Client: Which surface of the target does the binder cover? The target is an anti-anti-sigma regulatory factor from Nostocales, and the starting design is a 69-residue minibinder.

Target sequence: MNGSDVPRIPLQLSQGCIVASIQIEITAEVLQQFRQDILERLHTNRARGIILDLSGVEIMDLQDFETLRRTLSMAAMMGVETILTGFQPGVASALVDLNADIDSIYAALDIDDAWQLMNSLRPVNQDTELLSENSHQEDLKEN

Starting binder sequence: SEEFDKVLEESIKLAEEVGEPAGPPASFVMVLKHLREKYGDEYEEILLKALKKLLERLKEMKEEAEANQ

Co-folded model of the target and the binder:
């Protein structure tokens, strides 16, 4: 009943990345809150990437998309890889129309593909070093 | 549909020329290809329009790369 707060896009932390799926109506207030939430998480958690799932978005106002794009650009300036996925045709067309970051933002086919791409671009660095080849765990130091 | 395939083929070739085969521009080309396969004829017109704009962008990137030597 009490809906006084701005609706929020939930953020999850998984494998060192911020994962967000937009399933609510997009408004300027929602996107501004999203920006604040993203930047707060990046400030307190050293994330290597953002995976943004757009599967719940059928259409997006170009002004709202530009706002989202600016938020992702701020994350990119902090060294955070951004992958968009879950495109529906209208949203994909709108992104191409803006074409401001086509050479700097990755698009993935679906969430599973996005994870594969993220792991290739920004390996998890908690345990060992390389995700792609990975020197097979810990045999490194013995000899 | 045949027009889409022709534009798609040209887009893939150009993306390989101006960037990395797996870089950001190529990823968008592959997404548009995937969407055509998934949504079929209903969205062919909007996807073809988007693909043509992406191709135009790729041509601009090629021109920029050549000017940069």
């Amino acid at each position: 009943m009490n809906g006084s707060d701005v609706p929020r896009i939930p953020l999850q932390l998984s494998q060192g990345c911020i994962v967000a799926s937009i399933q609510i109506e997009i408004t300027a207030e929602v996107l501004q809150q999203f920006r604040q939430d993203i930047l707060e998480r990046l400030h307190t958690n050293r994330a290597r990437g953002i995976i943004l799932d757009l599967s719940g978005v059928e259409i997006m106002d170009l002004q709202d998309f530009e706002t989202l794009r600016r938020t992702l650009s701020m994350a990119a300036m902090m060294g955070v890889e951004t992958i968009l996925t879950g495109f529906q045709p209208g949203v994909a067309s709108a992104l191409v129309d803006l074409n401001a970051d086509i050479d700097s933002i990755y698009a993935a086919l679906d969430i599973d593909d996005a994870w594969q791409l993220m792991n290739s671009l920004r390996p998890v660095n908690q345990d060992t070093e390389l995700l792609s080849e990975n020197s097979h765990q810990e045999d490194l130091k013995e000899n | 549909s045949e027009e889409f395939d022709k534009v798609l083929e040209e887009s893939i070739k150009l993306a390989e020329e101006v960037g990395e085969p797996a870089g950001p521009p190529a990823s968008f080309v592959m997404v548009l290809k995937h969407l055509r396969e998934k949504y079929g004829d209903e969205y062919e017109e909007i996807l073809l329009k988007a693909l043509k704009k992406l191709l135009e962008r790729l041509k601009e990137m090629k021109e920029e790369a050549e000017a940069n030597q």

Consultant: It covers a largely hydrophobic patch: the target's short helix around Pro89 to Asp97, nearby Phe87, and the loop from Ile102 to Leu109. The binder meets it with its second and third helices. The structures and every effect on binding are computed, so treat them as presumably reasonable guesses and not as measurements.

Client: Taking the starting design as the incumbent, what does p.Phe28Trp do in the binder's second helix?

Consultant: It is expected to enhance affinity, and this variant becomes the incumbent. Phe28 rests against the target's Leu95, Ile102 and Ala107. Tryptophan keeps those, reaches Leu84, Phe87 and Val96, and hydrogen-bonds to the backbone of Ile105. The larger ring probably fills the hydrophobic pocket better, while its NH supplies a donor that phenylalanine lacks.

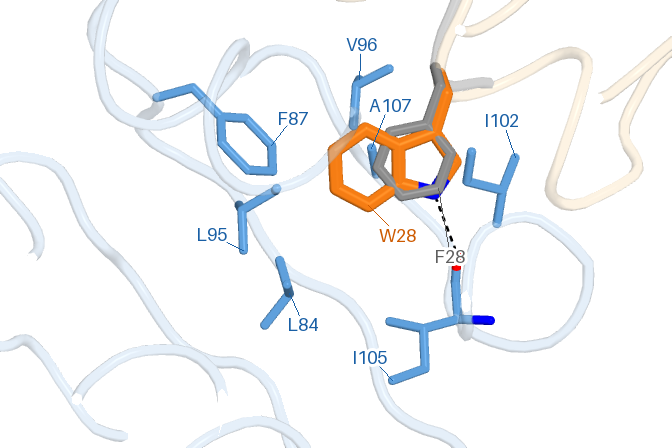
The p.Phe28Trp site, with the old side chain gray, the new one orange, and target residues blue, including Leu84, Phe87, Leu95 and Ile105. In every panel, a dashed line is a polar contact in that particular model; a bond that most other predictions lack is treated as absent in the text.

Client: What about p.Gly23Ala, in the same helix?

Consultant: Predicted affinity stays about level, so the incumbent stands. Glycine and alanine both just graze the target's Tyr106, and the added methyl group finds no new partner.

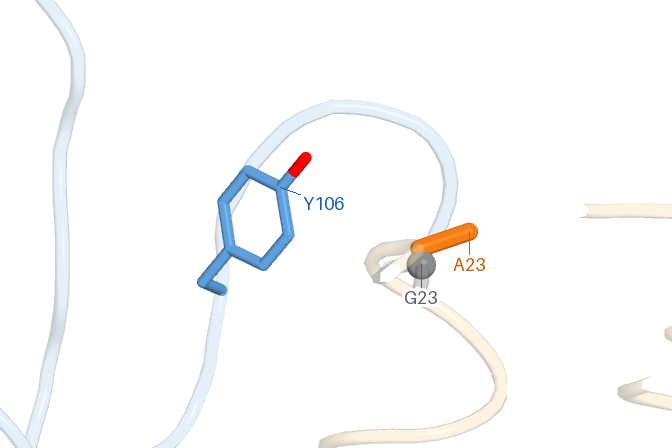
Position 23 with p.Gly23Ala, beside the target's Tyr106.

Client: How does p.His34Asp fare, farther along that helix?

Consultant: It is predicted to be harmless, but no improvement. Aspartate lies against the target's Leu109 as histidine does, while the binder's Met61 loses touch with target Asp103. The imidazole ring seems dispensable here.

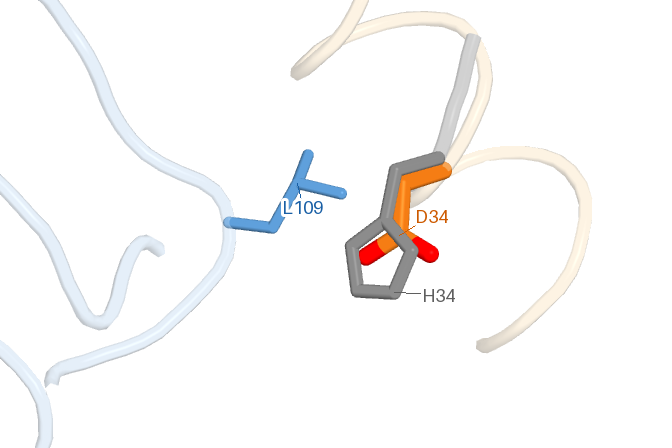
The p.His34Asp mutation and the target's Leu109.

Client: And p.Val31Trp, a turn beyond the binder's Trp28?

Consultant: That variant underperforms in silico. Val31 fits against the target's Phe87, Ala107 and Ala108. Tryptophan trades Ala108 for Ala92 and Leu95, and the binder's Leu58 gains target Ile102. However, the binder's Ser27, Trp28 and Leu35 lose their packing with Ala107, Val96 and Phe87, respectively. The bulky ring may be pushing its neighbors out of place.

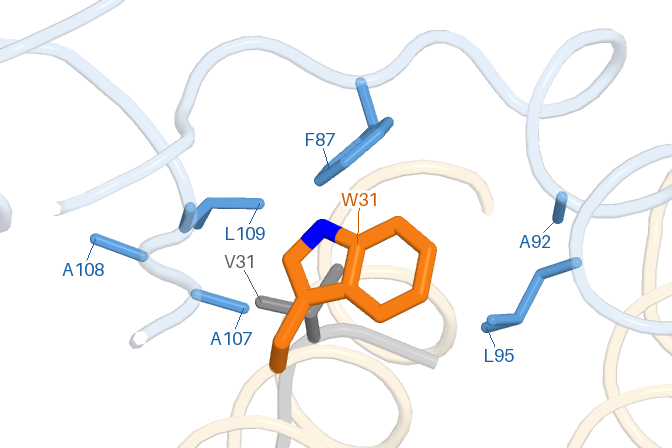
A close view of p.Val31Trp among target residues including Phe87, Ala92, Leu95 and Ala107.

Client: What happens next door, with p.Leu32Phe?

Consultant: Affinity is expected to change little. Leu32 only brushes the target's Ala92, whereas phenylalanine settles against Ala92, Ser93 and Val96, and the binder's Trp28 picks up target Ala100. There is evidently room for a ring, but the extra contact does not displace the incumbent.

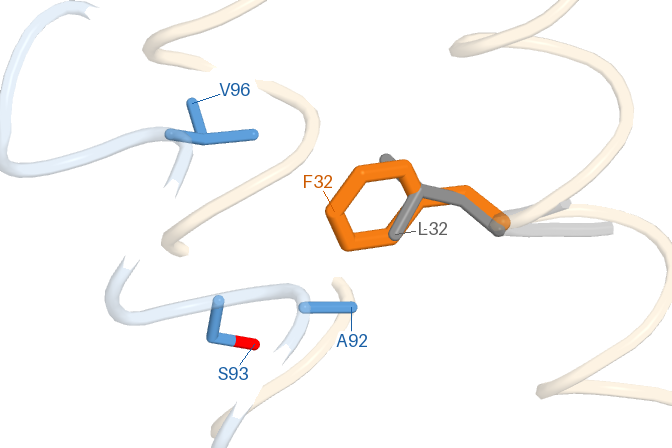
The p.Leu32Phe mutation with the target's Ala92, Ser93 and Val96.

Client: In the binder's third helix, what does p.Ile46Leu do?

Consultant: It performs like the incumbent in silico. Ile46 skims the target's Pro89 and Ser93, and leucine sits more closely against both. Moving the branch point alters the fit while keeping the same hydrophobic character, apparently to little effect.

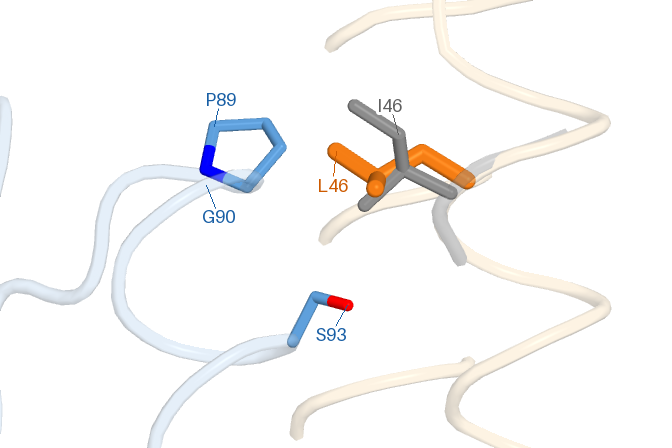
Position 46 with p.Ile46Leu, near the target's Pro89, Gly90 and Ser93.

Client: And p.Lys53Arg, two turns along?

Consultant: Predicted affinity is essentially unchanged. In the incumbent, Lys53 leans on the target's Val96, and arginine does likewise, although the binder's Trp28 loses its own contact with Val96. Both side chains offer a long aliphatic stem and a positive tip, which may make them interchangeable.

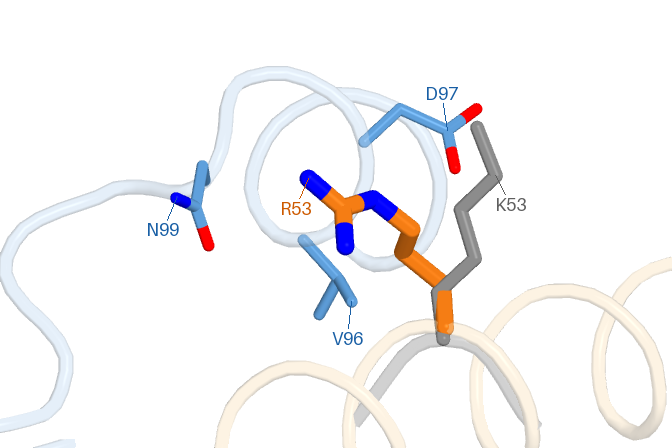
The p.Lys53Arg site with the target's Val96, Asp97 and Asn99.

Client: Back in the second helix, how about p.Met30Arg?

Consultant: The mutation is predicted to be neutral, and it is not kept. Met30 hardly reaches the target's Leu109. Arginine lies against it and forms a salt bridge with Asp113, while the binder's Trp28 loses target Leu84. A salt bridge at an interface edge competes with water, so it may be worth little.

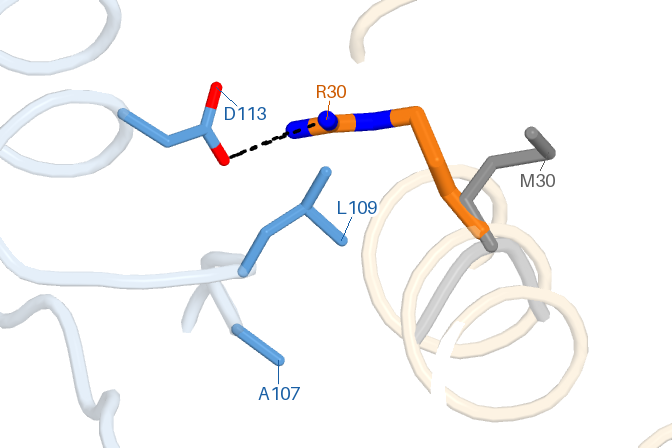
The p.Met30Arg mutation alongside the target's Ala107, Leu109 and Asp113.

Client: What is the result for p.Ser27Val, in that same helix?

Consultant: Predicted affinity decreases. Ser27 hydrogen-bonds to the backbone of the target's Ala107; valine still touches Ala107 but has no hydroxyl for that bond. The binder's Pro24, Trp28 and Val31 also lose target Ser104, Leu84 and Phe87, respectively. Gains elsewhere, including a backbone hydrogen bond between binder Ile46 and target Ser93, do not appear to compensate.

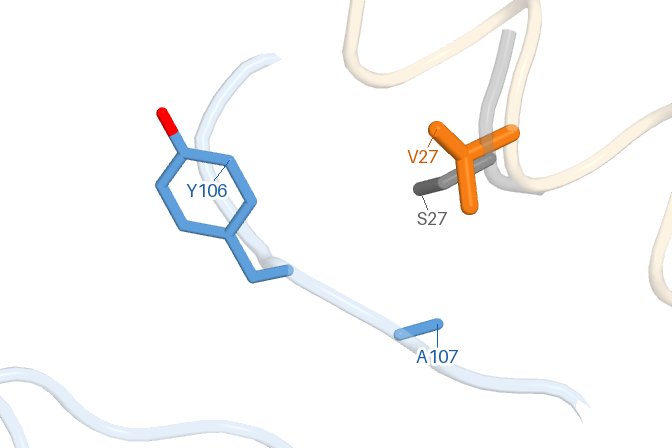
Position 27 with p.Ser27Val, next to the target's Tyr106 and Ala107.

Client: Returning to the third helix, what of p.Ile46Met?

Consultant: It is expected to leave affinity much as it is. Like leucine, methionine turns isoleucine's glancing contact with the target's Pro89 and Ser93 into a closer one. This position seems to accept several medium-sized hydrophobic shapes.

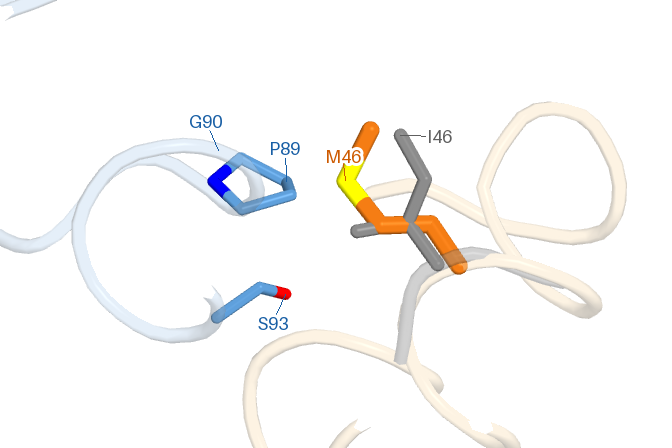
The p.Ile46Met mutation facing the target's Pro89, Gly90 and Ser93.

Client: How does p.Lys53Gln compare?

Consultant: It matches the incumbent in silico, which stays in place. Lysine's contact with the target's Val96 gives way to glutamine touching and hydrogen-bonding to Asp97. Taken with the arginine variant, this suggests that a long polar side chain suffices, with or without a positive charge.

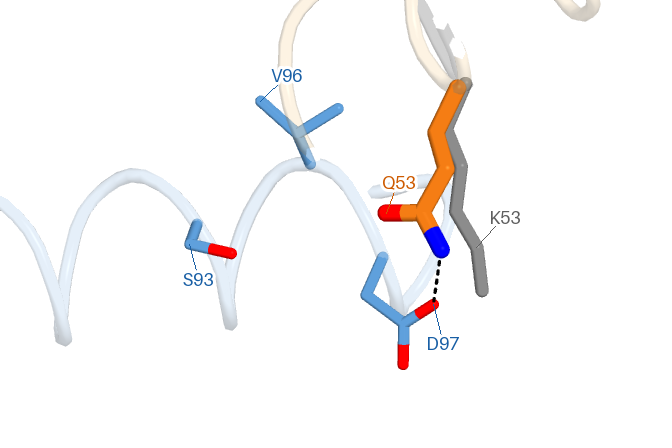
A close view of p.Lys53Gln with the target's Ser93, Val96 and Asp97.

Client: And p.Arg57Gln, one turn farther?

Consultant: No clear change in affinity is predicted. Arg57 lies along the target's Asn99 and Ile102. Glutamine keeps both and adds hydrogen bonds to Asn99 and the backbone of Val96. These may simply replace bonds to water, which would leave little net gain.

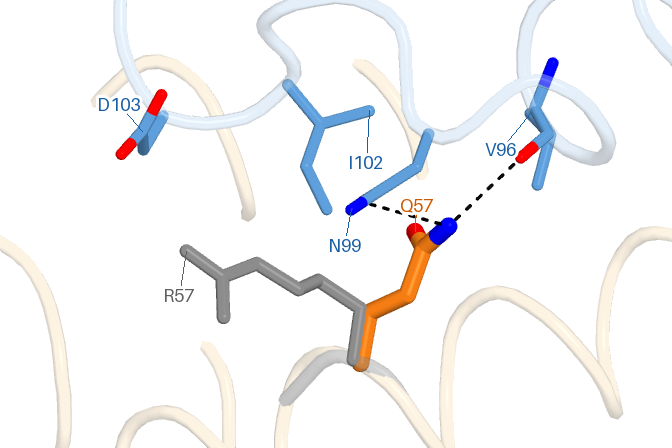
The p.Arg57Gln site with the target's Val96, Asn99, Ile102 and Asp103.

Client: What does p.Ser27Met do in the second helix?

Consultant: It is predicted to be harmful. Methionine keeps serine's contact with the target's Ala107 but loses the hydrogen bond to its backbone. The binder's Trp28 again loses target Leu84, while binder Ala50 gains Val96. As both a branched and a flexible replacement fall short, serine's small size and hydroxyl probably matter.

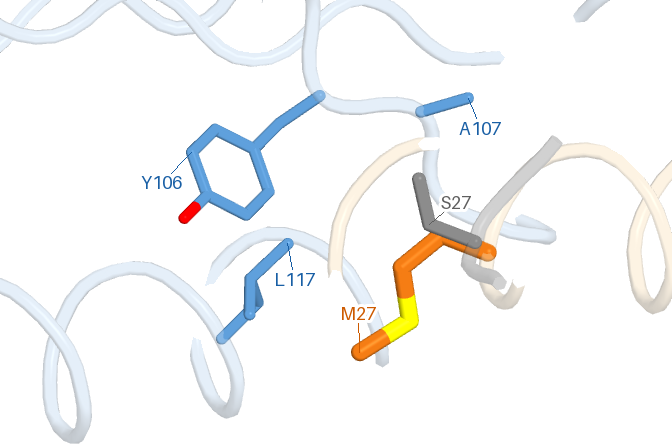
The p.Ser27Met mutation with the target's Tyr106, Ala107 and Leu117.

Client: And p.Met30Glu?

Consultant: This variant outperforms the incumbent in silico and takes its place, carrying Trp28 with it. Glutamate, like methionine, makes only marginal contact with the target's Leu109. Elsewhere, the binder's Ala50 and Leu54 gain target Val96, and binder Pro25 loses Asp103. The local contacts don't explain the result, though a small shift in how the binder sits might contribute.

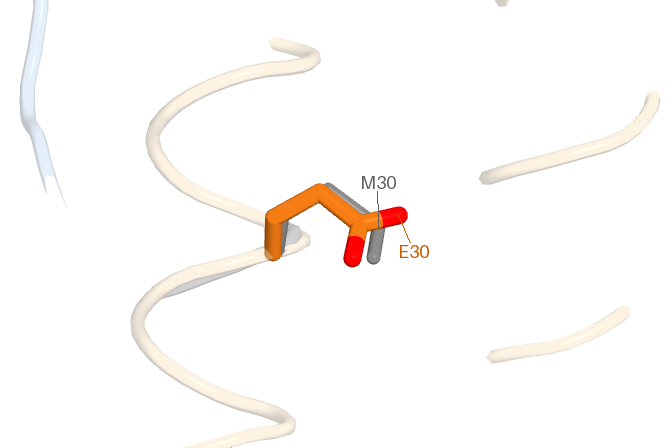
A close view of p.Met30Glu, with no target residue near enough to be drawn.

Client: What does p.Gly23Ala do on this new incumbent?

Consultant: Here it is expected to reduce affinity sharply. Either residue still just grazes the target's Tyr106, but in the third helix the binder's Ile46 loses target Ser93 and Leu54 loses Val96. The same mutation is neutral alongside Met30, so its effect seems to depend on the background. The contacts at position 23 don't account for so large a drop.

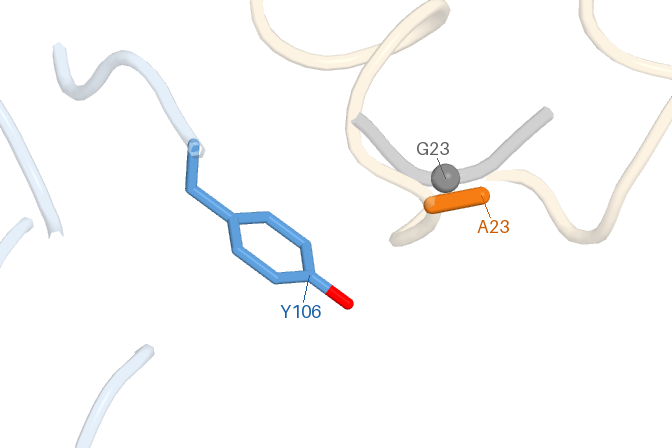
The p.Gly23Ala mutation in the Glu30 background, beside the target's Tyr106.

Client: How about p.Val31Ile, in the second helix?

Consultant: Predicted affinity falls. Isoleucine retains valine's contacts with the target's Phe87, Ala107 and Ala108 and adds Leu109, so no lost contact explains it. Since tryptophan also does worse, I infer that the space suits valine and that even one more carbon crowds it.

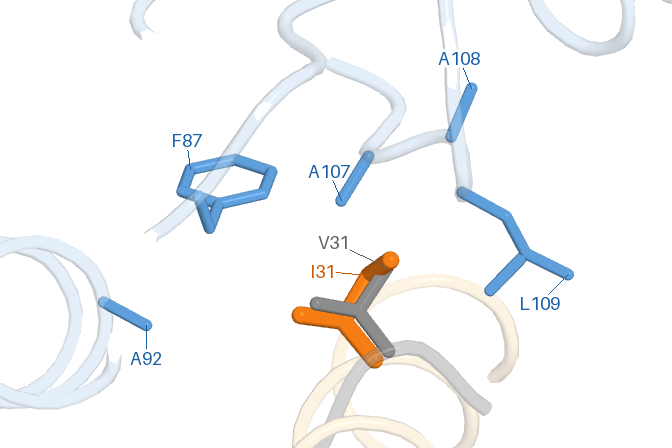
Position 31 with p.Val31Ile, among target residues including Phe87, Ala107, Ala108 and Leu109.

Client: What comes of p.Ala50Gly, in the third helix?

Consultant: It is predicted to be harmless, without earning a place. Ala50 nestles against the target's Ser93 and Val96, while glycine scarcely reaches either. The methyl group's packing therefore seems to contribute little.

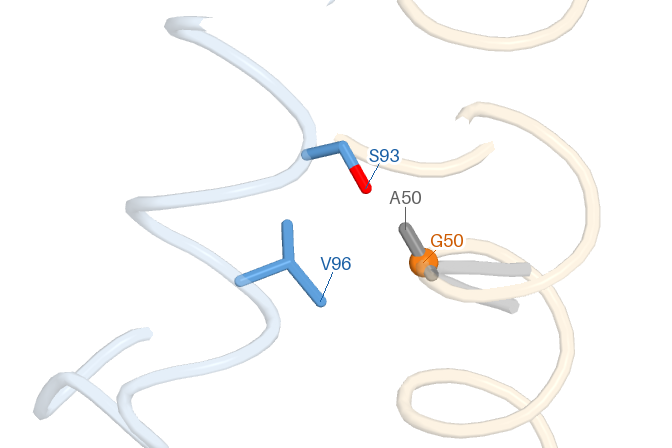
The p.Ala50Gly site opposite the target's Ser93 and Val96.

Client: And p.Ala50Trp at the same position?

Consultant: It is expected to reduce affinity. Tryptophan leaves the target's Ser93 and Val96 for Phe87, Ala92 and Leu95. The binder's Trp28 loses Leu95 and Val96, and Leu47 loses Pro89, even as binder Pro25, Leu58 and Met61 gain target Ile102. The new ring probably competes with Trp28 for the same space, something neither alanine nor glycine would do.

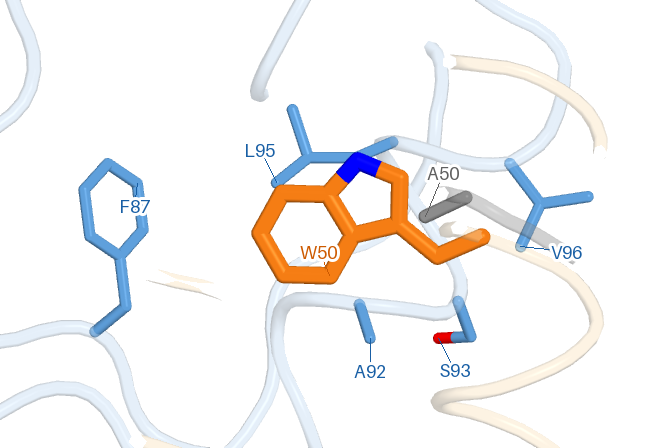
The p.Ala50Trp mutation with the target's Phe87, Ala92, Ser93, Leu95 and Val96.

Client: What about p.Tyr43Val, earlier in that helix?

Consultant: Predicted affinity holds roughly steady, and the incumbent remains. Valine touches the target's Pro89 just as tyrosine does, so a modest hydrophobic side chain appears to serve as well as the aromatic ring.

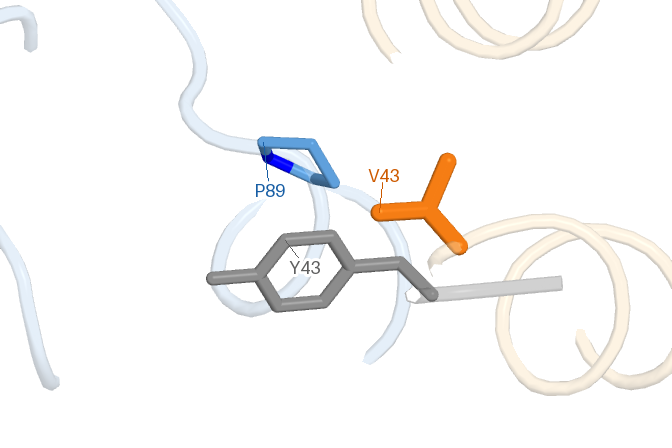
A close view of p.Tyr43Val and the target's Pro89.

Client: Which design is best overall?

Consultant: The one carrying p.Phe28Trp and p.Met30Glu. It outperforms the starting design by a wide margin in silico, and its interface is predicted with confidence.

Final binder sequence: SEEFDKVLEESIKLAEEVGEPAGPPASWVEVLKHLREKYGDEYEEILLKALKKLLERLKEMKEEAEANQ

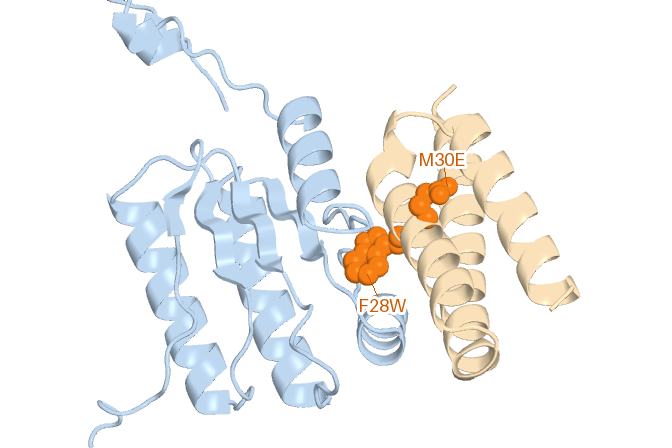
The whole final complex, with the target pale blue, the binder pale orange, and side chains that differ from the start as orange spheres.

Client: So what does this target want from a binder?

Consultant: The predictions favor a large aromatic anchor flanked by small residues. The binder's Trp28 fills the pocket lined by the target's Leu84, Phe87, Leu95, Val96, Ile102 and Ala107, and hydrogen-bonds to the Ile105 backbone. Binder position 27 does best with serine, which bonds to the Ala107 backbone, and position 31 with valine. Position 50 should stay small. Glutamate is favored at 30, for unclear reasons, and with it glycine should be kept at 23.

Around that core, the binder's Pro24 meets the target's loop, Leu35, Tyr39 and Leu47 cover Pro89, and Leu54 rests on Val96 and Ile102, though no variant tests these. Binder positions 32, 43 and 46 tolerate the other hydrophobic side chains tried, and 34, 53 and 57 the other polar ones, without a predicted gain.

The predictions argue against hydrophobic replacements for Ser27, enlarging Val31, or placing another tryptophan where it crowds the anchor. They also caution against judging a mutation by its new contacts alone, since added packing, hydrogen bonds and a salt bridge at the rim leave predicted affinity about where it is.